The target is a MmcQ/YjbR family DNA-binding protein from Listeria.

Target sequence: MNYEQTLQEKVALCLTLQGAKETFPFDNKMHALTIGGKIFALIHMYHGDLFVSVKCQPEKIDQLRDEYQSIIPGYHLNKKHWITLVINEKYDVEPKIEMALIQNSYQLIFDKLPKKAQYTVKFSTND

Starting minibinder: LADLTKRQLKRMIRRMRRTLEFLRENGADPVVIAILADLQLGVMGAYIDRFQDEPDDDDEEDEE

Every structure and every effect on binding described here is a computed prediction, and none has been measured.

## Round 1: p.Met44Glu

As a result of p.Met44Glu, predicted affinity decreases. In the starting design, which is the template, Met44 extends from the binder's second helix to target Phe26 in a loop and target Leu42 in a strand. With glutamate there, the model cannot place the binder reliably. The likely reason is that a carboxylate gives up water at this nonpolar patch and gets no compensating charge in return. The template stays.

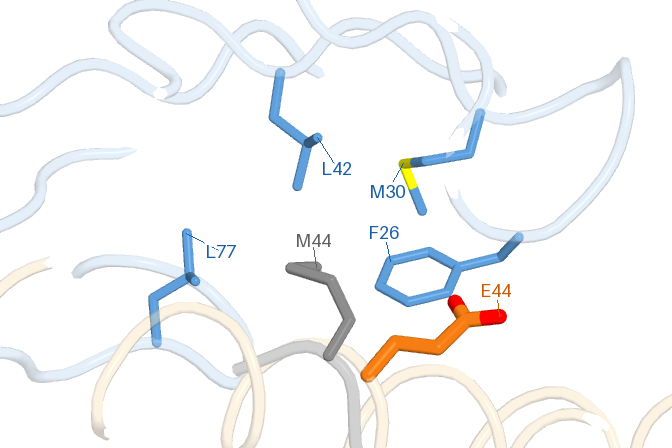
Binder p.Met44Glu with target Phe26, Met30, Leu42 and Leu77, showing the old side chain in gray, the new one in orange and target residues in blue. Dashes in these pictures mark polar contacts in a single prediction; the text follows the consensus of the predictions, so the two can differ.

## Round 2: p.Leu20Val/p.Glu54Ala

Carrying p.Leu20Val/p.Glu54Ala, the binder is predicted to bind about as well as the template. Leu20, on the first helix, only grazes target Asp27, and the shorter valine does the same. Glu54, in the loop after the second helix, brushes target Lys38, while alanine has no lasting partner. Both contacts are marginal to begin with, which probably explains the tolerance. Neither substitution is kept.

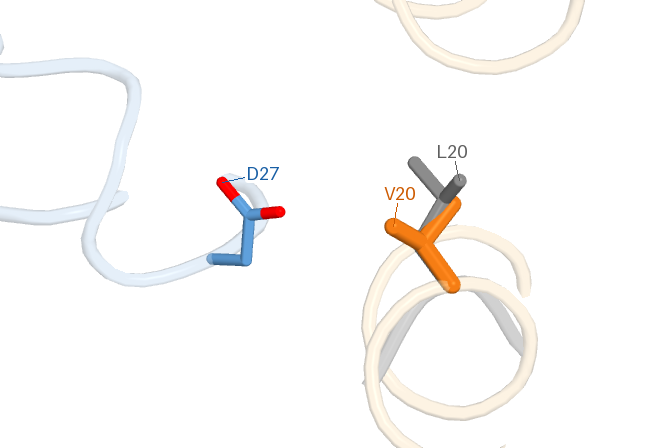
Binder p.Leu20Val beside target Asp27.

## Round 3: p.Asp38Glu/p.Gln40His

The model says p.Asp38Glu/p.Gln40His leaves the interface about as strong as the template's. Both positions lie on the second helix. Asp38 hydrogen-bonds to target Tyr75 and His76; the longer glutamate keeps these bonds and also reaches target Tyr46. Gln40 rests against target Phe26, whereas histidine only skims target Asp27.

The binder shifts. Its Leu41 loses target Met30 and meets target Tyr46, and its Tyr47 and Ile48 meet target Phe26. Binder Arg17 leaves that ring, and the salt bridge from binder Arg24 to target Asp27 opens. Gains and losses appear to cancel, and the template is unchanged.

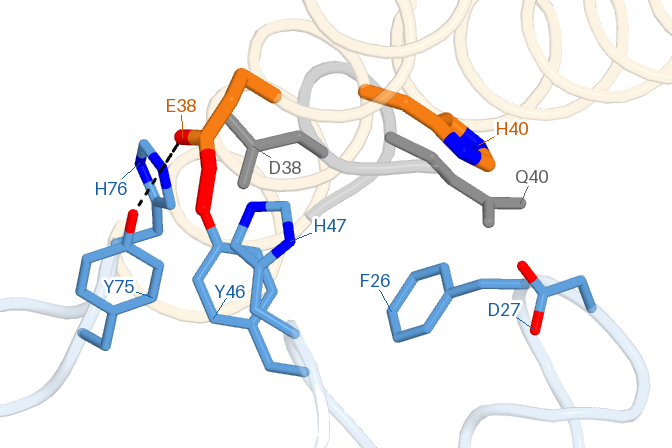
Binder p.Asp38Glu/p.Gln40His with target Phe26, Asp27, Tyr46, His47, Tyr75 and His76.

## Round 4: p.Ala34Glu/p.Gly42Lys

Per the model, binding after p.Ala34Glu/p.Gly42Lys moves upward relative to the template. On the second helix, Ala34 has no consistent partner and Gly42 hardly reaches target His76. Glu34 now lies against target His47 and hydrogen-bonds to it, and Lys42 leans on target His76.

Longer side chains thus reach loop histidines that the small ones leave largely unused. Replacing glycine may also steady the helix. Because the substitutions arrive together, neither can take the credit alone. Both are carried forward as the new template.

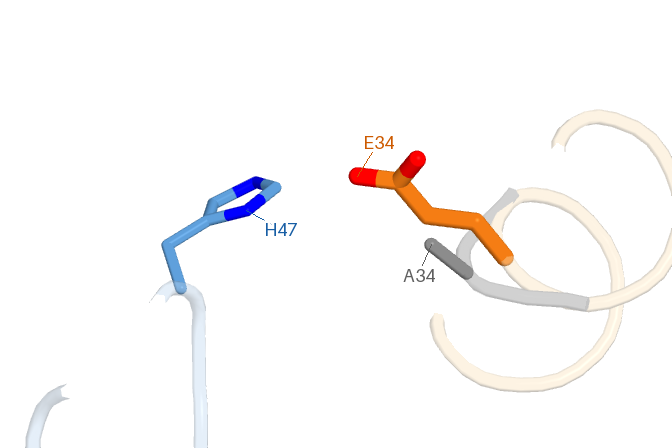
Binder p.Ala34Glu beside target His47.

## Round 5: p.Ile13Trp/p.Leu41Met

Against the template, p.Ile13Trp/p.Leu41Met is predicted to make a poorer binder. Ile13, on the first helix, touches target Phe26, and the much larger tryptophan spreads over target Phe26, Asp27 and Met30. On the second helix, Leu41 sits against target Met30, Tyr75 and His76. Methionine keeps the latter two and trades Met30 for target His44 and Tyr46.

The binder moves, bringing its Lys10 to target Phe26 and the backbone of its Asp38 into a hydrogen bond with target Tyr46. Binder Arg17 leaves target Phe26 and takes over the salt bridge to target Asp27 from binder Arg24, while binder Glu34 loses its bond to target His47. The added bulk may force a less suitable fit. The pair is dropped.

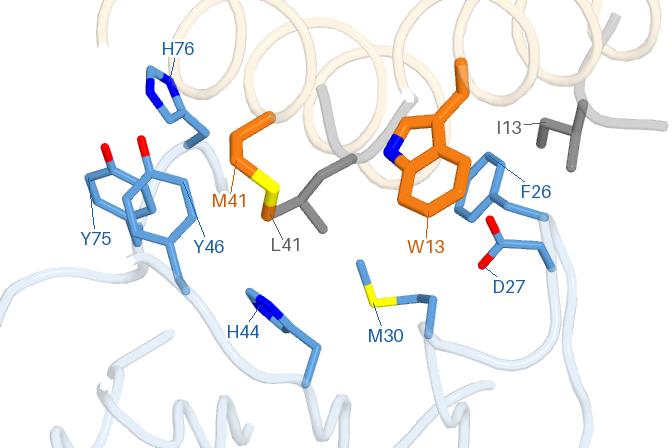
Binder p.Ile13Trp/p.Leu41Met with target Phe26, Asp27, Met30, His44, Tyr46, Tyr75 and His76.

## Round 6: p.Arg24Leu/p.Glu54Leu

The model rates p.Arg24Leu/p.Glu54Leu as likely detrimental to binding, relative to the template. Arg24, on the first helix, forms the salt bridge with target Asp27, and Glu54 now hydrogen-bonds through its backbone to target Lys38. The variant has no dependable bound position. Leucine cannot pair with an aspartate, whereas a backbone bond need not depend on the side chain. That makes position 24 the more natural suspect, though it is not isolated. The template stands.

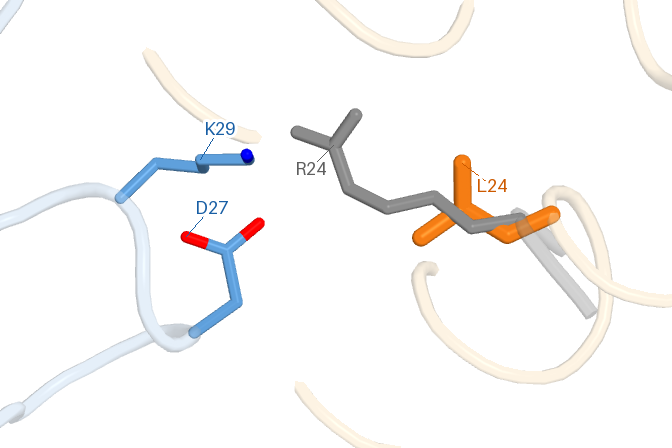
Binder p.Arg24Leu, with the variant laid onto the earlier design's pose, near target Asp27 and Lys29.

## Round 7: p.Lys6Pro/p.Met16Gln

With p.Lys6Pro/p.Met16Gln, computed affinity falls below the template's. Both residues belong to the first helix: Lys6 lies near the like-charged target Lys38, and Met16 has no regular contact with the target. The model finds no convincing placement for the variant. The contacts do not explain this, since removing a repulsion should help. Proline may instead disrupt the helix, or glutamine may weaken the binder's own packing. Neither is retained.

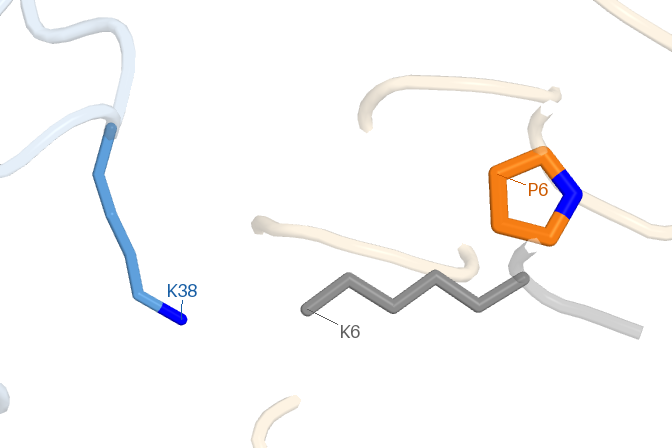
Binder p.Lys6Pro near target Lys38.

## Round 8: p.Arg17Glu/p.Gln40Ile

Carrying p.Arg17Glu/p.Gln40Ile, the binder is expected to bind worse than the template. Arg17 on the first helix and Gln40 on the second both lie against target Phe26, and once they are replaced the docking becomes uncertain. Glutamate brings negative charge toward the loop bearing target Asp27, and isoleucine puts a branched, nonpolar group where there was a flexible amide. Either could unsettle the hold on this loop. The template is kept.

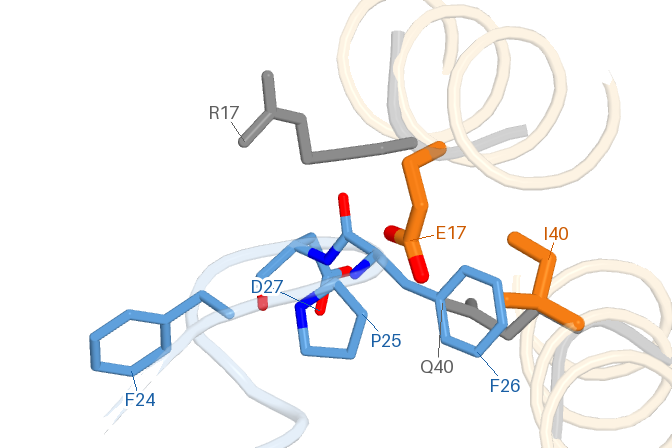
Binder p.Arg17Glu/p.Gln40Ile, with the variant laid onto the earlier design's pose, near target Phe24, Pro25, Phe26 and Asp27.

## Round 9: p.Arg24Lys/p.Leu41Ala

The model says p.Arg24Lys/p.Leu41Ala weakens the interface relative to the template. Lysine preserves the salt bridge to target Asp27. Alanine, however, gives up the close fit of Leu41 against target Met30, Tyr75 and His76, retaining only faint contact with Met30 and His76. Binder Met44 and Ile48 gain contact with target Leu42, apparently without making up the difference. Lost nonpolar surface at position 41 is the more plausible cause, although lysine may contribute. Both are discarded.

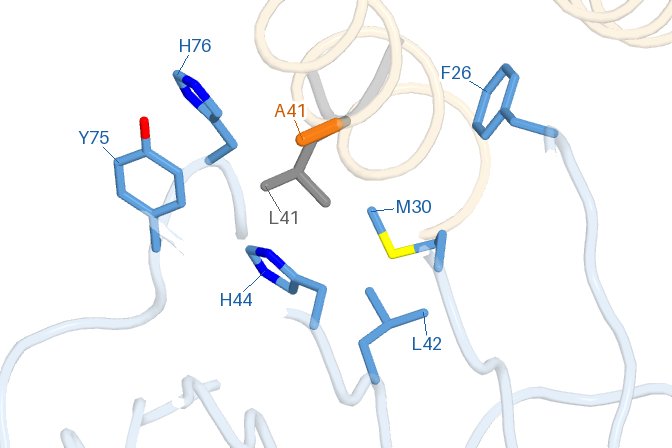
Binder p.Leu41Ala with target Phe26, Met30, Leu42, His44, Tyr75 and His76.

## Round 10: p.Ile35Lys

Per the model, p.Ile35Lys moves binding neither up nor down to any clear extent. Position 35 is on the second helix, next to Glu34, but neither isoleucine nor lysine makes lasting contact with the target. A side chain outside the interface can evidently go from hydrophobic to charged with little effect. The template keeps isoleucine.

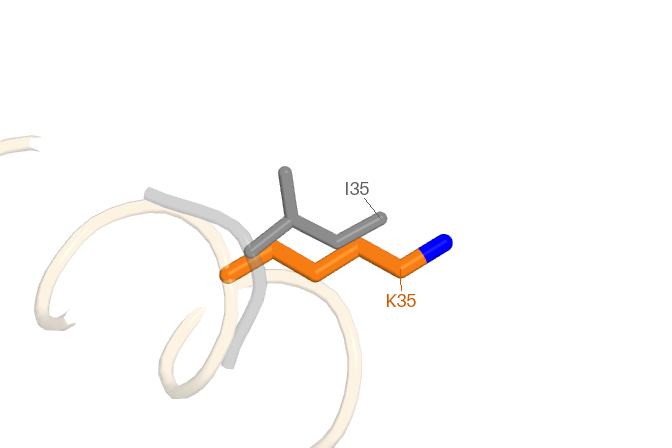
Binder p.Ile35Lys, with no target residue close enough to be drawn.

## Round 11: p.Asp38Ser/p.Ile48Lys

Against the template, p.Asp38Ser/p.Ile48Lys is predicted to leave a far poorer binder. Asp38 supplies the hydrogen bonds to target Tyr75 and His76, and Ile48, farther along the second helix, nestles against the strand residues Ile39 and Trp82 of the target. No trustworthy complex emerges for the variant. Serine lacks the charge and reach shared by aspartate and the glutamate of round 3, and lysine brings a charge to a hydrophobic patch. Damage at both sites would fit the size of the loss, but their shares are unknown. The pair is set aside.

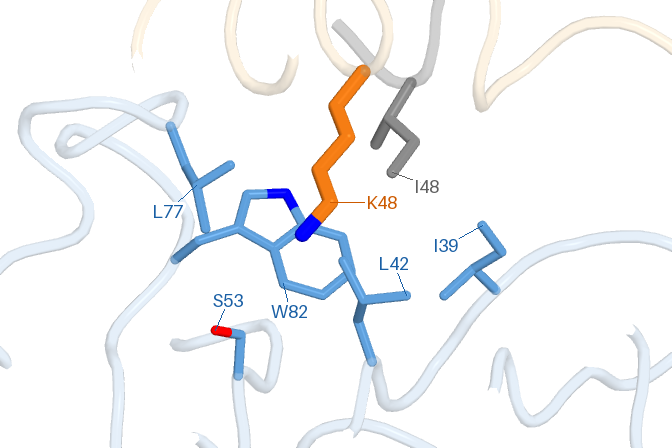
Binder p.Ile48Lys with target Ile39, Leu42, Ser53, Leu77 and Trp82.

## Round 12: p.Asp49Asn

The substitution p.Asp49Asn is likely, by the model's estimate, to harm binding relative to the template. Asp49, late in the second helix, touches and hydrogen-bonds to Asn78 in a target loop. Asparagine is almost the same size, yet the binder no longer settles into a well-defined position. It removes the charge and replaces an accepting oxygen with a donating amino group, which suggests that the carboxylate itself matters. Aspartate stays.

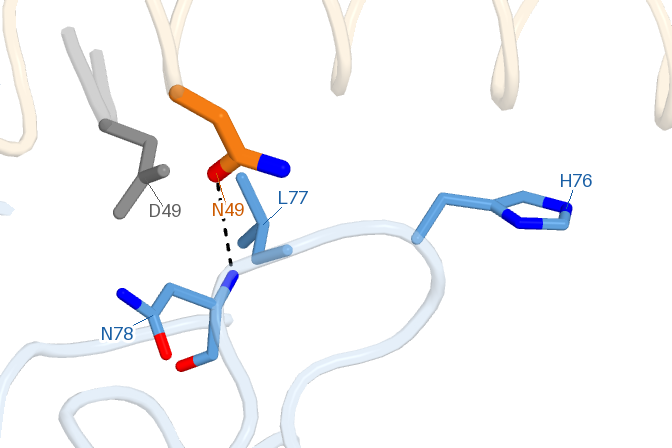
Binder p.Asp49Asn with target His76, Leu77 and Asn78.

## Round 13: p.Gln40His

As a result of p.Gln40His, modelled affinity drops below the template's. As in round 3, histidine gives up glutamine's contact with target Phe26 and only grazes target Asp27. Binder Arg17 again leaves target Phe26, and binder Arg24 loses its salt bridge. Binder Met44 trades target Pro25 for Met30, binder Tyr47 meets target Phe26, and binder Asp38 bonds to target Tyr46.

The rigid ring seems to fit beside this loop less well than glutamine. Glu38 may have offset that in round 3, but the template also differed then. Histidine is not adopted.

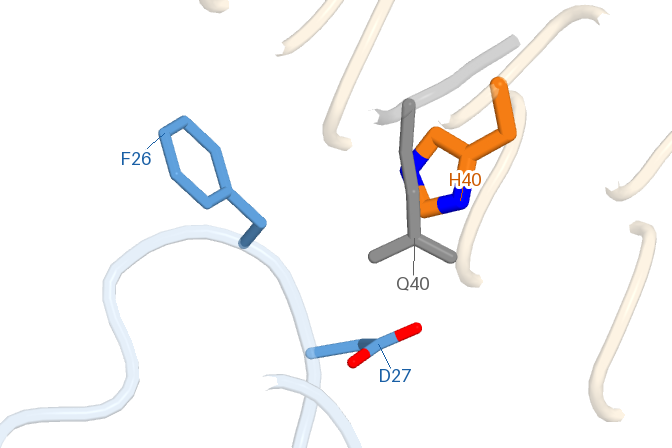
Binder p.Gln40His with target Phe26 and Asp27.

## Round 14: p.Gln40Glu/p.Asp49Ser

Carrying p.Gln40Glu/p.Asp49Ser, the binder is predicted to bind less well than the template. Glu40 keeps the contact with target Phe26 but places a negative charge near target Asp27. Ser49 loses the hydrogen bond to target Asn78 and finds no other stable partner. Repulsion and the missing bond could each contribute, and the latter agrees with round 12. The template remains.

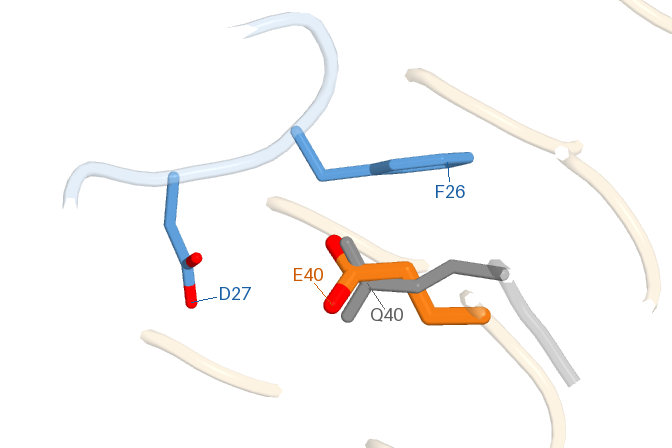
Binder p.Gln40Glu with target Phe26 and Asp27.

## Round 15: p.Arg17Leu

The model says p.Arg17Leu weakens the interface compared with the template. Leucine still touches target Phe26, as arginine does, and adds target Asp27, but the binder shifts. Its Lys10 and Arg14 reach target Phe26, and Arg14 hydrogen-bonds to the backbone of target Pro25. Meanwhile, binder Arg24, Glu34 and Gln40 lose their links to target Asp27, His47 and Phe26, respectively.

Nonpolar contact alone seems insufficient here. Arginine's length and positive charge may help hold the binder in register, which would also fit round 8. Arginine is retained.

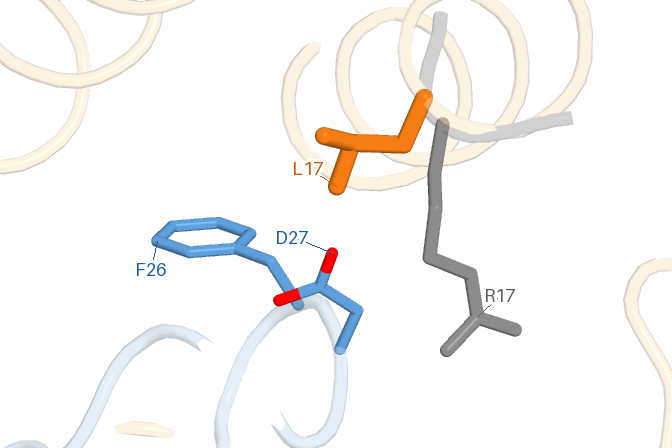
Binder p.Arg17Leu, with the old binder laid onto the new pose, beside target Phe26 and Asp27.

## Round 16: p.Gln52Arg

Per the model, binding after p.Gln52Arg moves sharply downward from the template. Gln52, in the loop following the second helix, fits against target Lys38 and Ile39. Its backbone hydrogen-bonds to the lysine, and it also bonds to the backbone of the isoleucine. With arginine, the model cannot dock the binder with any certainty. The longer side chain probably cannot reproduce this fit, and it brings positive charge toward target Lys38 and Lys55. Glutamine stays.

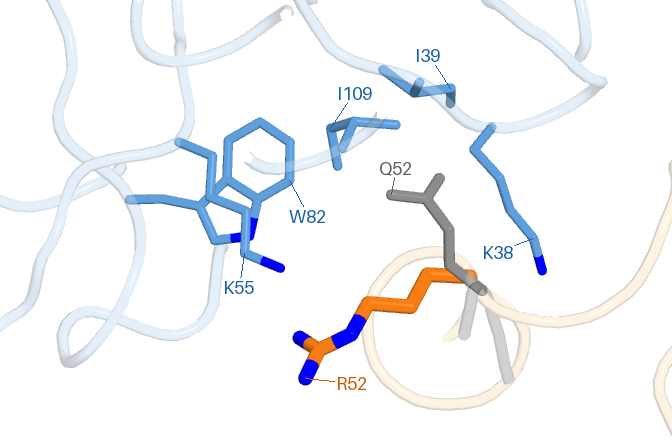
Binder p.Gln52Arg with target Lys38, Ile39, Lys55, Trp82 and Ile109.

## Round 17: p.Met44Ala

Against the template, p.Met44Ala is predicted to make a far better binder. Met44 here touches target Pro25, Phe26 and Ile39, and alanine keeps only Phe26. The gains appear around it: binder Arg17 hydrogen-bonds to the backbone of target Phe24, binder Gln40 to the backbone of target Phe26, and binder Ile48 reaches the Phe26 ring.

Methionine may have been crowding this loop, so that a methyl group lets it seat more closely. Alanine is also nonpolar and favors helices. A preference for a small, uncharged residue fits the glutamate result of round 1 too. The substitution is kept.

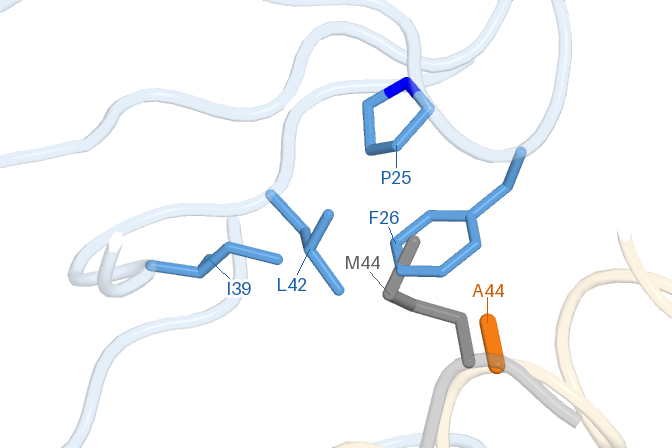
Binder p.Met44Ala with target Pro25, Phe26, Ile39 and Leu42.

## The resulting design

The best design overall carries p.Ala34Glu/p.Gly42Lys/p.Met44Ala. It is predicted to bind far better than the starting design, and its interface is modelled with confidence.

Final sequence: LADLTKRQLKRMIRRMRRTLEFLRENGADPVVIEILADLQLKVAGAYIDRFQDEPDDDDEEDEE

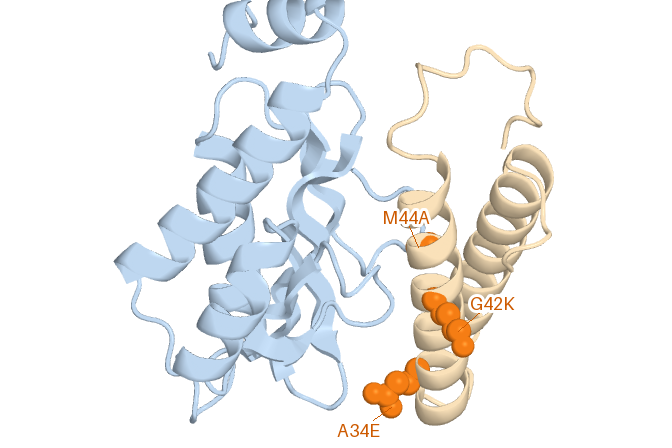
The whole final complex, with the target in pale blue, the binder in pale orange and side chains that differ from the start as orange spheres.

## What the predictions favor

The predictions favor a binder that surrounds target Phe26 without crowding it. Binder Ile13, Arg17, Gln40, Ala44 and Ile48 all meet that ring. Position 44 does best small and nonpolar, while arginine at 17 and a neutral amide at 40 bond to the loop's backbone. A positive residue at binder position 24 pairs with target Asp27.

Along the second helix, hydrophobic side chains suit binder positions 41 and 48, with leucine against target Met30, His44, Tyr75 and His76, and isoleucine against target Ile39 and Trp82. Carboxylates suit position 38, facing target Tyr75 and His76, and position 49, facing target Asn78. Binder Glu34 and Lys42, favored as a pair, engage target His47 and His76. In the binder's loop, glutamine at 52 suits target Lys38 and Ile39, and Asp53, never varied, pairs with target Lys55. Binder position 35 appears tolerant, as do 20 and 54 for the smaller residues tried.

The predictions argue against glutamate at binder position 44, leucine at 17, histidine alone at 40, asparagine at 49 and especially arginine at 52. Paired substitutions warn less directly against acids at 17 or 40, lysine at 48, serine at 38, alanine at 41, added bulk at 13 and proline in the first helix.